# Designing a minibinder for an Actibacterium Nudix hydrolase domain protein

The target, a Nudix hydrolase domain-containing protein from Actibacterium: MTDRAAFAAIGALPERIEFEAAIVIARDSSDRILMQLRDDIPKIAAPGMWCLFGGGQEGQETLAQAAQREFWEETGVMLGPDELSPFARIATAARPDGVLYAYQSLRLLTPDAIKLGEGAGFAFLTASQIENLPVVRSSRLVIEHFFSQL

The starting 94-residue minibinder: MTFEEFIDELEDELEELNNPPFSIMFKMVKETAEKLFKMDKESRKKYVDDIDLKEIIDELEEEAEKEKVPVSKREKATILALFMNLLNKAIESK

Here is the predicted structure of the unmutated complex.
């Protein structure tokens, strides 16, 4: 089980955590970030916005196992446990008292590796391009933090 | 890949989509690809990395208005993603 302390906090976290999910920062060799375009369907979370791939834990999964499973389901890429590095944690407005745990992928990817299983689309985008998109706030803050560390 | 090979792949994808808003995207990609294939690889990367995504959406809306093709919000977003993926492939071409 990955120690939550390995994820650097971005901003204030809830005193009582009621929801945990994993998200993944993946990039290509040029530091473009893999972004998901969410379906623009009424009543889904963050419809028509861009975000990082990821999702909640199921059953007795660890956060790393959830990251691996969700990323594979959504992209067709199976990241190994040694390819996921804890990066950051952040409160999410999507759920009361929720926290997202962002891993970074140590494996560099390309558009040809992605077989989109969920959402309306994907793209590898530069920091500047991401600034001009409607991005889920937690994803935006995580990505901004990531680029500040490069 | 050559420009002609890139266009052949693009046409194959367009045939599968067969949707008027995506025909507009095809024209935009083709015009951009014509510029890219005149550049060396480093210049292509810089050009694509400097693309302002809002300007791409504005151009799509203008062309759609001229051709009287309605484009939904979902279609605009999907077209943007495909446009960028196709151009990212062009960067990787020799």
């Amino acid at each position: 089980m990955t120690d939550r302390a390995a994820f650097a906090a971005i901003g204030a976290l809830p005193e009582r955590i009621e929801f945990e999910a994993a998200i993944v920062i993946a990039r290509d060799s040029s530091d473009r970030i893999l972004m998901q375009l969410r379906d623009d369907i009424p009543k889904i979370a963050a419809p028509g916005m861009w975000c990082l791939f990821g999702g909640g834990q199921e059953g007795q999964e660890t956060l790393a196992q959830a990251a691996q499973r969700e990323f594979w389901e959504e992209t067709g890429v199976m990241l190994g446990p040694d390819e996921l590095s804890p990066f950051a944690r952040i409160a999410t407005a999507a759920r009361p008292d929720g926290v997202l745990y962002a891993y970074q992928s140590l494996r560099l990817l390309t558009p040809d590796a992605i077989k989109l299983g969920e959402g309306a689309g994907f793209a590898f985008l530069t920091a500047s391009q991401i600034e001009n998109l409607p991005v889920v706030r937690s994803s935006r803050l995580v990505i901004e933090h990531f680029f500040s560390q490069l | 890949m050559t420009f002609e090979e890139f266009i052949d792949e693009l046409e194959d994808e367009l045939e599968e989509l067969n949707n008027p808003p995506f025909s507009i995207m095809f024209k935009m990609v083709k015009e951009t690809a014509e510029k890219l294939f005149k550049m060396d690889k480093e210049s292509r990367k810089k050009y694509v990395d400097d693309i302002d995504l809002k300007e791409i959406i504005d151009e799509l809306e203008e062309e759609a208005e001229k051709e009287k093709v309605p484009v939904s919000k979902r279609e605009k977003a999907t077209i943007l993603a495909l446009f960028m993926n196709l151009l990212n492939k062009a960067i990787e071409s020799k």

The target's site centres on strands carrying hydrophobic Leu37, Trp50, Phe122 and Leu125, which meet the binder's helix 5. Binder helices 3 and 4 reach a more polar region that includes target Ser30, Arg32, Thr126 and Gln129.

All structures and binding changes here are computed by a model, not measured. Edited residues always belong to the binder, and each design is compared with the parent sequence, the best so far.

## Design 1

Loop residue Ile51 and helix 5 residue Leu80 graze target Gln129 and Leu133 respectively, while Asn85 rests on target Phe122. What do Ile51Phe, Leu80Glu and Asn85Thr do?

Result: This is a far poorer predicted binder, and the parent stays. No reliable complex emerges, though placing glutamate beside a hydrophobic leucine may be costly.

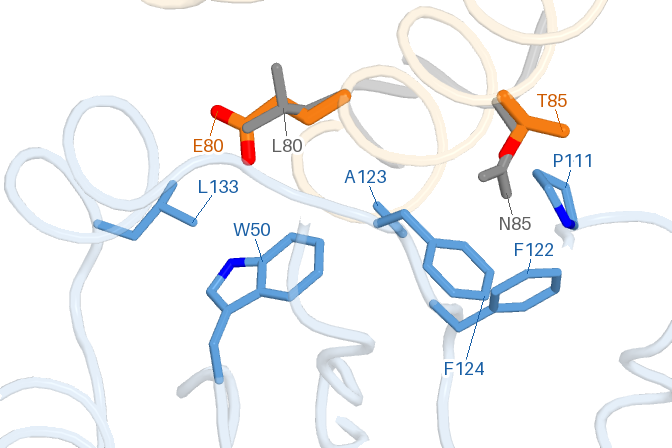
Asn85Thr and Leu80Glu overlaid on the parent's pose, with old side chains gray, new ones orange, and target residues including Phe122 and Leu133 blue. Dashes in these pictures mark polar contacts in a single prediction; only those that persist from model to model count as bonds in the text.

## Design 2

Along helix 5, Thr78 brushes target Leu37 and Ala120, Asn85 meets target Phe122, and Ile91 just reaches target Arg32. How do Thr78Val, Asn85Leu and Ile91Lys fare?

Result: They are predicted to weaken binding greatly and are dropped. The binder's placement is uncertain; repulsion between Lys91 and target Arg32 is one possible cause.

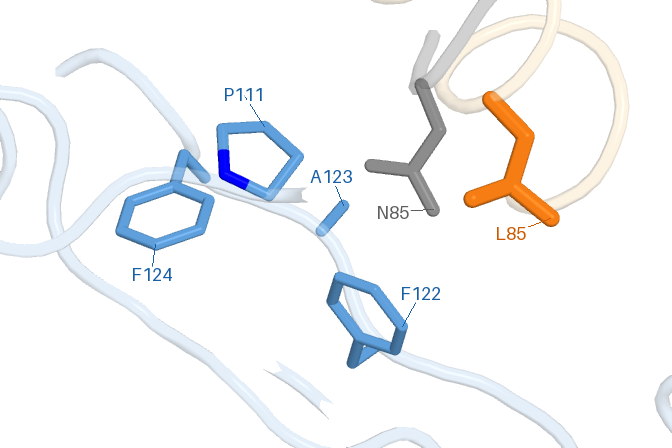
Asn85Leu with target Pro111, Phe122, Ala123 and Phe124.

## Design 3

Lys45 in helix 3 lies against target Ser30 and near Arg32. Ile51 skims target Gln129, and Ala77 in helix 5 sits on target Leu37. What follows from Lys45Pro, Ile51Lys and Ala77Gly?

Result: Expected affinity is sharply reduced, so the parent stands. No dependable binding mode appears. Proline and glycine both tend to destabilize helices, which may unsettle the binding face.

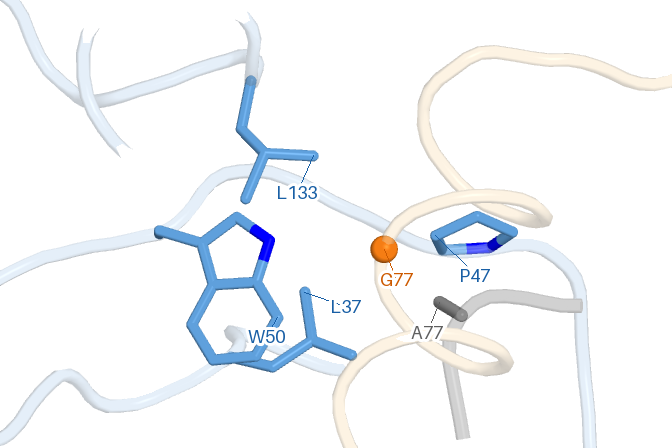
Ala77Gly with target Leu37, Pro47, Trp50 and Leu133.

## Design 4

Lys45 touches target Ser30, Leu80 lightly meets target Leu133, and Asn85 leans on target Phe122. What happens with three tyrosines, Lys45Tyr, Leu80Tyr and Asn85Tyr?

Result: The design is a much poorer predicted binder and is set aside. Its contacts cannot be trusted, but the rings may need more room than this interface offers.

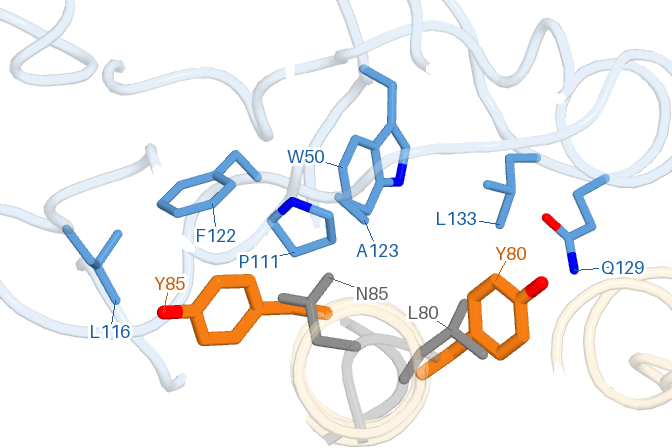
Asn85Tyr and Leu80Tyr with target residues including Trp50, Phe122 and Leu133.

## Design 5

Lys45 contacts target Ser30, while Ile51 and Ile91 make glancing contact with target Gln129 and Arg32. Where do Lys45Trp, Ile51Ser and Ile91Gln lead?

Result: Predicted binding weakens severely, leaving the parent in place. The model cannot seat this binder with confidence. Losing both isoleucines might loosen the binder's own hydrophobic packing.

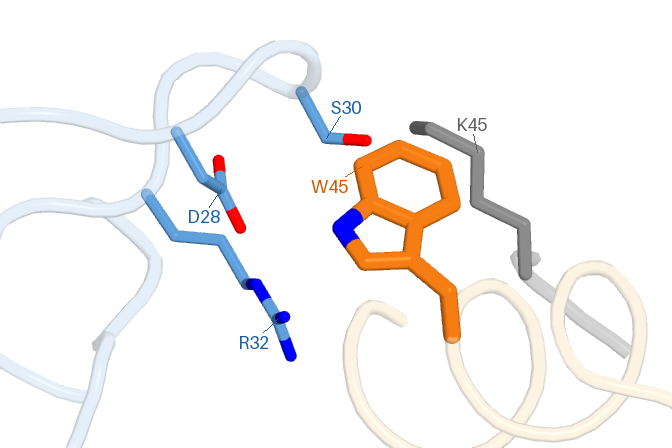
Lys45Trp with target Asp28, Ser30 and Arg32.

## Design 6

Leu53 in helix 4 nestles against target Gln129 and Leu133. In helix 5, Ala77 meets target Leu37 and Lys89 grazes target Asp112. What about Leu53Phe, Ala77Phe and Lys89His?

Result: These edits are expected to reduce affinity greatly and are discarded. The bound arrangement is unresolved; phenylalanine may crowd places that smaller side chains already fill.

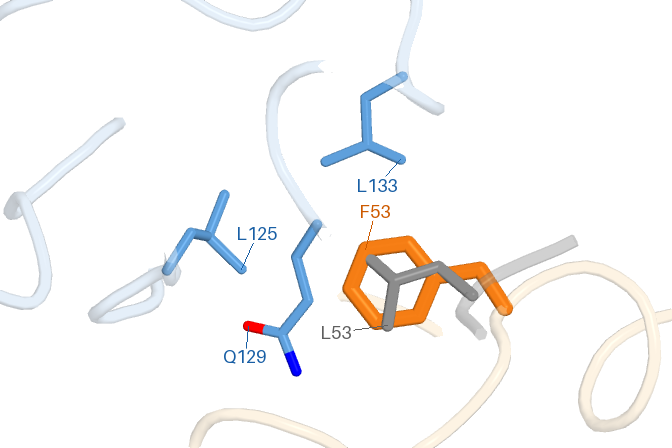
Leu53Phe with target Leu125, Gln129 and Leu133.

## Design 7

Asp49 in helix 3 forms a salt bridge with target Arg32 and touches target Thr126. In helix 5, Thr78 skims target Leu37 and Ala120, and Met84 covers target Leu125. How do Asp49Thr, Thr78Ile and Met84Glu compare?

Result: They make a far poorer predicted binder, and none is kept. No credible complex forms in the model, perhaps because a charge replaces methionine against a hydrophobic surface.

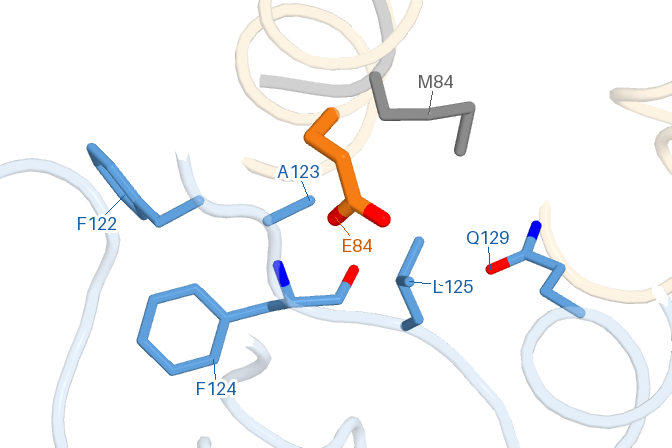
Met84Glu overlaid on the parent's pose, with target residues including Phe124 and Leu125.

## Design 8

Met28 in helix 2 and Val69 in a loop have no consistent target partner, and Thr78 only brushes target Leu37 and Ala120. Do Met28Leu, Val69Ile and Thr78Ala matter?

Result: They are predicted to weaken binding, though less drastically than the earlier edits, and the parent remains. The binder's position is doubtful, and the old contacts do not explain the loss.

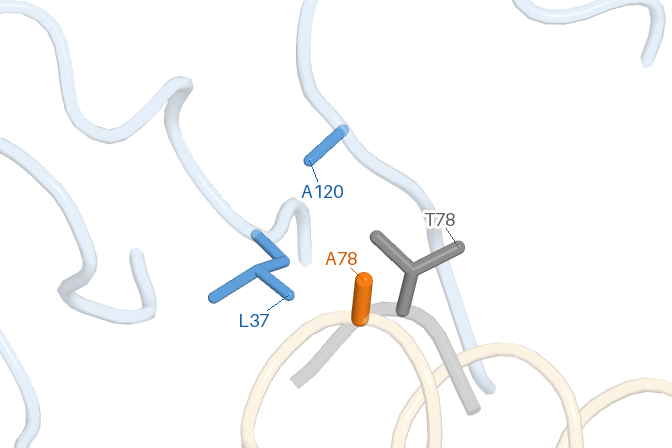
Thr78Ala with target Leu37 and Ala120.

## Design 9

Leu53 lies against target Gln129 and Leu133, Asn85 against target Phe122, and Ile91 at the fringe of target Arg32. What comes of Leu53Arg, Asn85Pro and Ile91Leu?

Result: A large reduction in affinity is expected, so the edits are dropped. No firm placement emerges. Proline could kink helix 5, and arginine brings charge to a partly hydrophobic contact.

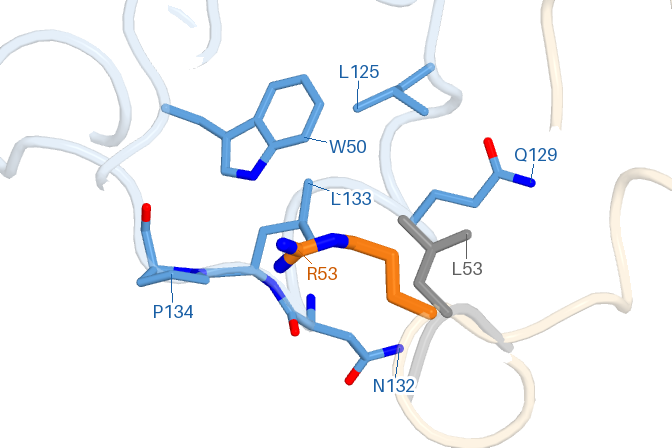
Leu53Arg overlaid on the parent's pose, with target residues including Gln129, Asn132 and Leu133.

## Design 10

Asp49 engages target Arg32 and Thr126, loop residue Asp52 grazes target Asn132, and Asn85 meets target Phe122. What should we expect from Asp49Ile, Asp52Glu and Asn85His?

Result: Modelled binding is much weaker, and the parent holds. The new contacts are uncertain, but isoleucine may suit the polar surroundings of position 49 poorly, and histidine may fit badly at 85.

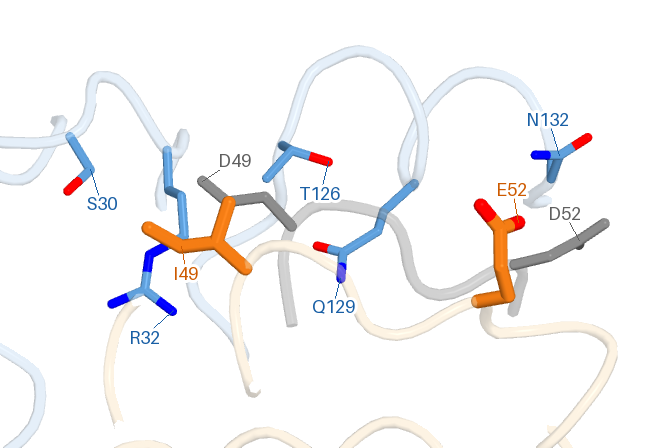
Asp49Ile and Asp52Glu with target residues including Arg32, Thr126 and Asn132.

## Design 11

Asp49 pairs with target Arg32, while helix 5 sets Ala81 against target Trp50 and Asn88 against target Pro111. How do Asp49Gln, Ala81Val and Asn88Tyr turn out?

Result: This much poorer predicted binder is not retained. It has no convincing bound structure. Every edit adds bulk, which could hold the helices away from the target.

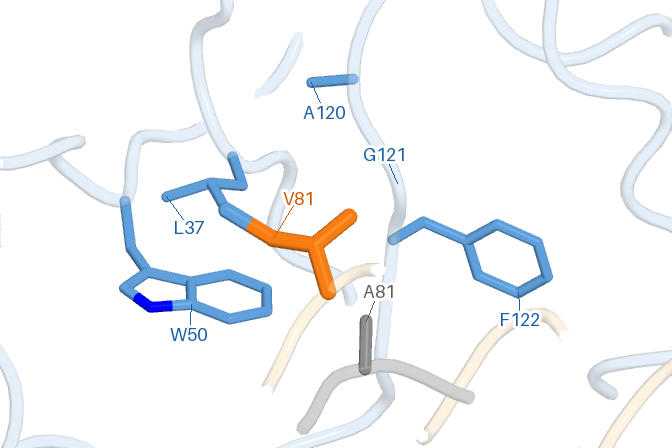
Ala81Val with target residues including Leu37, Trp50 and Phe122.

## Design 12

Lys45 touches target Ser30 near the similarly charged target Arg32. In helix 5, Asn88 rests on target Pro111 and Glu92 has no regular partner. What do Lys45Gln, Asn88Asp and Glu92Leu do?

Result: They are predicted to strengthen binding greatly, and this design becomes the parent sequence.

Gln45 keeps the Ser30 contact without the positive charge. Asp88 stays on Pro111 and adds a salt bridge to target Arg32, while Leu92 reaches target Asp112. Elsewhere, binder Asp49 now lies against Arg32 and hydrogen-bonds to Ser30, and the Ile51 backbone hydrogen-bonds to target Gln129. Better charge matching around Arg32 is a likely reason, although no single edit can be credited.

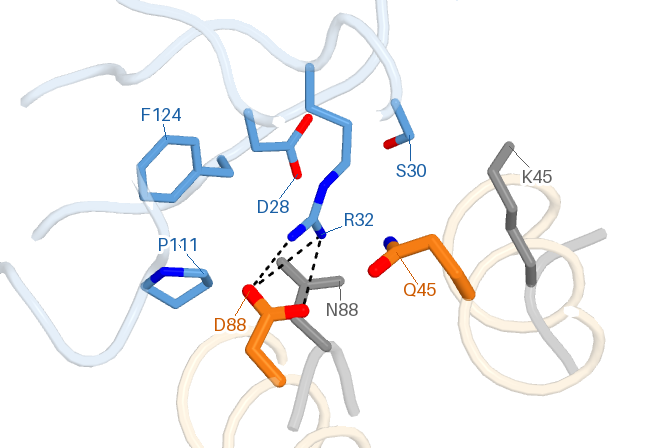
Asn88Asp and Lys45Gln with target residues including Ser30, Arg32 and Pro111.

## Design 13

Val48 in helix 3 makes a backbone hydrogen bond to target Gln129. Asp49 engages target Ser30, Arg32 and Thr126, and Leu53 meets target Gln129 and Leu133. What follows from Val48Asn, Asp49Leu and Leu53Gln?

Result: Affinity is expected to fall steeply, so the parent is kept. The binder sits differently, and none of these positions holds a consistent contact. Swapping polar and hydrophobic character probably spoils the match to this region.

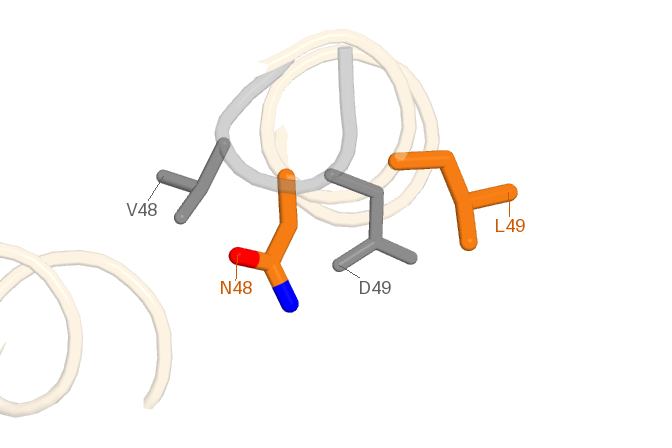
Asp49Leu and Val48Asn, with the parent overlaid on the variant's pose and no target residues drawn.

## Design 14

Asp49 contacts target Ser30, Arg32 and Thr126, while helix 5 places Arg74 against target Asp40 and Met84 against target Leu125. How do Asp49Asn, Arg74Ala and Met84Ser fare?

Result: The combination is a far poorer predicted binder and is discarded. Its docking is unreliable. Small, polar serine may leave Leu125 uncovered, though the edits cannot be separated.

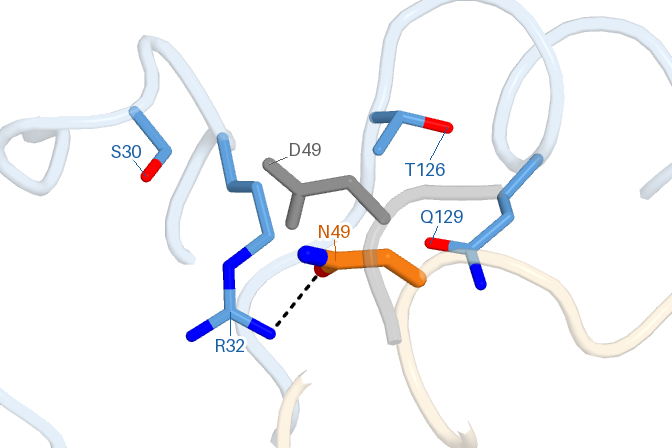
Asp49Asn with target Ser30, Arg32, Thr126 and Gln129.

## Design 15

Arg74 meets target Asp40, Thr78 skims target Leu37 and Ala120, and Leu92 touches target Asp112. What happens with Arg74Tyr, Thr78Met and Leu92Thr?

Result: Predicted binding is about unchanged, and the parent stays. Tyr74 lies against target Asp39, Asp40, Gly48 and Ala120 and hydrogen-bonds to the Asp40 backbone. Met78 settles on Ala120, while Thr92 loses the Asp112 contact. Gains and losses may cancel, or these peripheral contacts may contribute little.

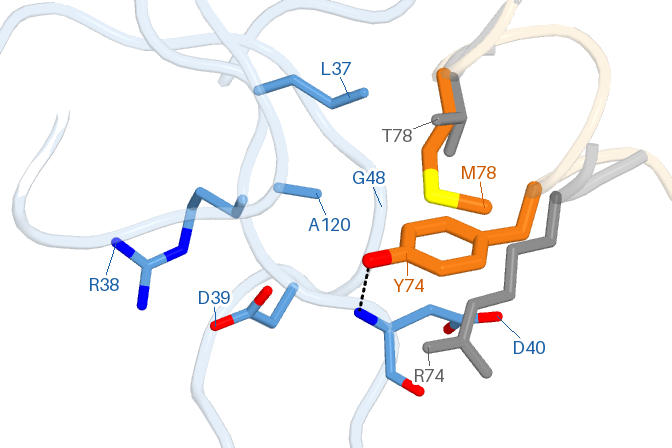
Arg74Tyr and Thr78Met with target residues including Asp39, Asp40, Gly48 and Ala120.

## Design 16

Glu42 in helix 3 has no lasting target contact. Asp49 bonds with target Ser30 and Arg32 and touches Thr126, and Arg74 rests on target Asp40. Where do Glu42Lys, Asp49Asn and Arg74Pro lead?

Result: They are expected to enhance affinity, and all three enter the parent sequence.

Asn49 gives up the salt bridge but still touches target Arg32 and Thr126, keeps its hydrogen bond to Ser30, and gains a backbone hydrogen bond to Gln129. Pro74 maintains the Asp40 contact, and Lys42 finds no steady partner. Hydrogen bonding may matter more than charge at 49, though no edit is isolated. Because design 14 also carries Asp49Asn, its loss more plausibly reflects Met84Ser or Arg74Ala.

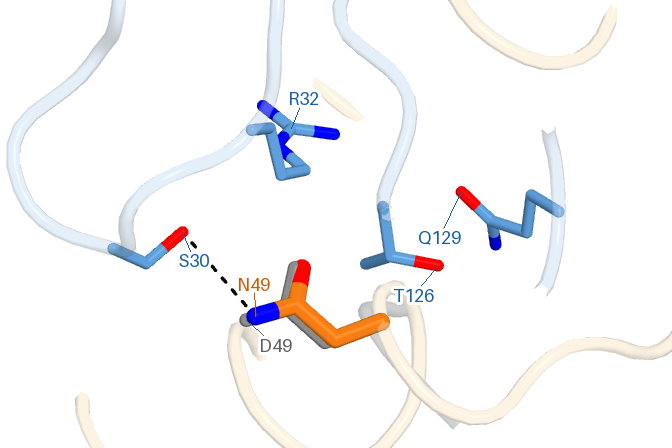
Asp49Asn among target Ser30, Arg32, Thr126 and Gln129.

## What does this target want from a binder?

Design 16 is the best overall and a far better predicted binder than the start, carrying Glu42Lys, Lys45Gln, Asp49Asn, Arg74Pro, Asn88Asp and Glu92Leu.

Its sequence: MTFEEFIDELEDELEELNNPPFSIMFKMVKETAEKLFKMDKKSRQKYVNDIDLKEIIDELEEEAEKEKVPVSKPEKATILALFMNLLDKAILSK

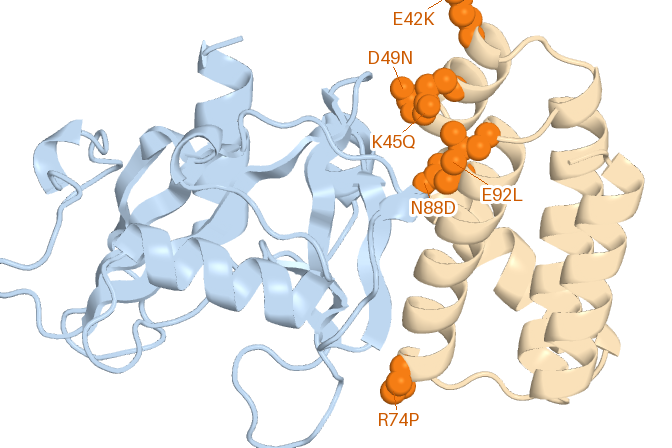
The whole final complex, with the target pale blue, the binder pale orange, and side chains that differ from the start as orange spheres.

The predictions favor a closely fitting helix 5, with small Ala77 and Ala81 against target Leu37 and Trp50, hydrophobic Met84 on target Leu125, and Asn85 on target Phe122, whose backbone it hydrogen-bonds in the final model. Binder Leu53 adds aliphatic contact with target Leu133. Every design altering these positions is a much poorer predicted binder, although each carries other edits too.

Around target Ser30 and Arg32, the predictions favor neutral Gln45, a short hydrogen-bonding side chain at 49 and acidic Asp88, with backbone hydrogen bonds linking binder positions 48, 49 and 51 to target Gln129. Binder positions 74, 78 and 92 appear more permissive.

The same predictions suggest avoiding positive charge near target Arg32, charged or polar replacements for binder Leu53 and Met84, extra bulk at the two alanines, and helix breakers in the middle of the binding face.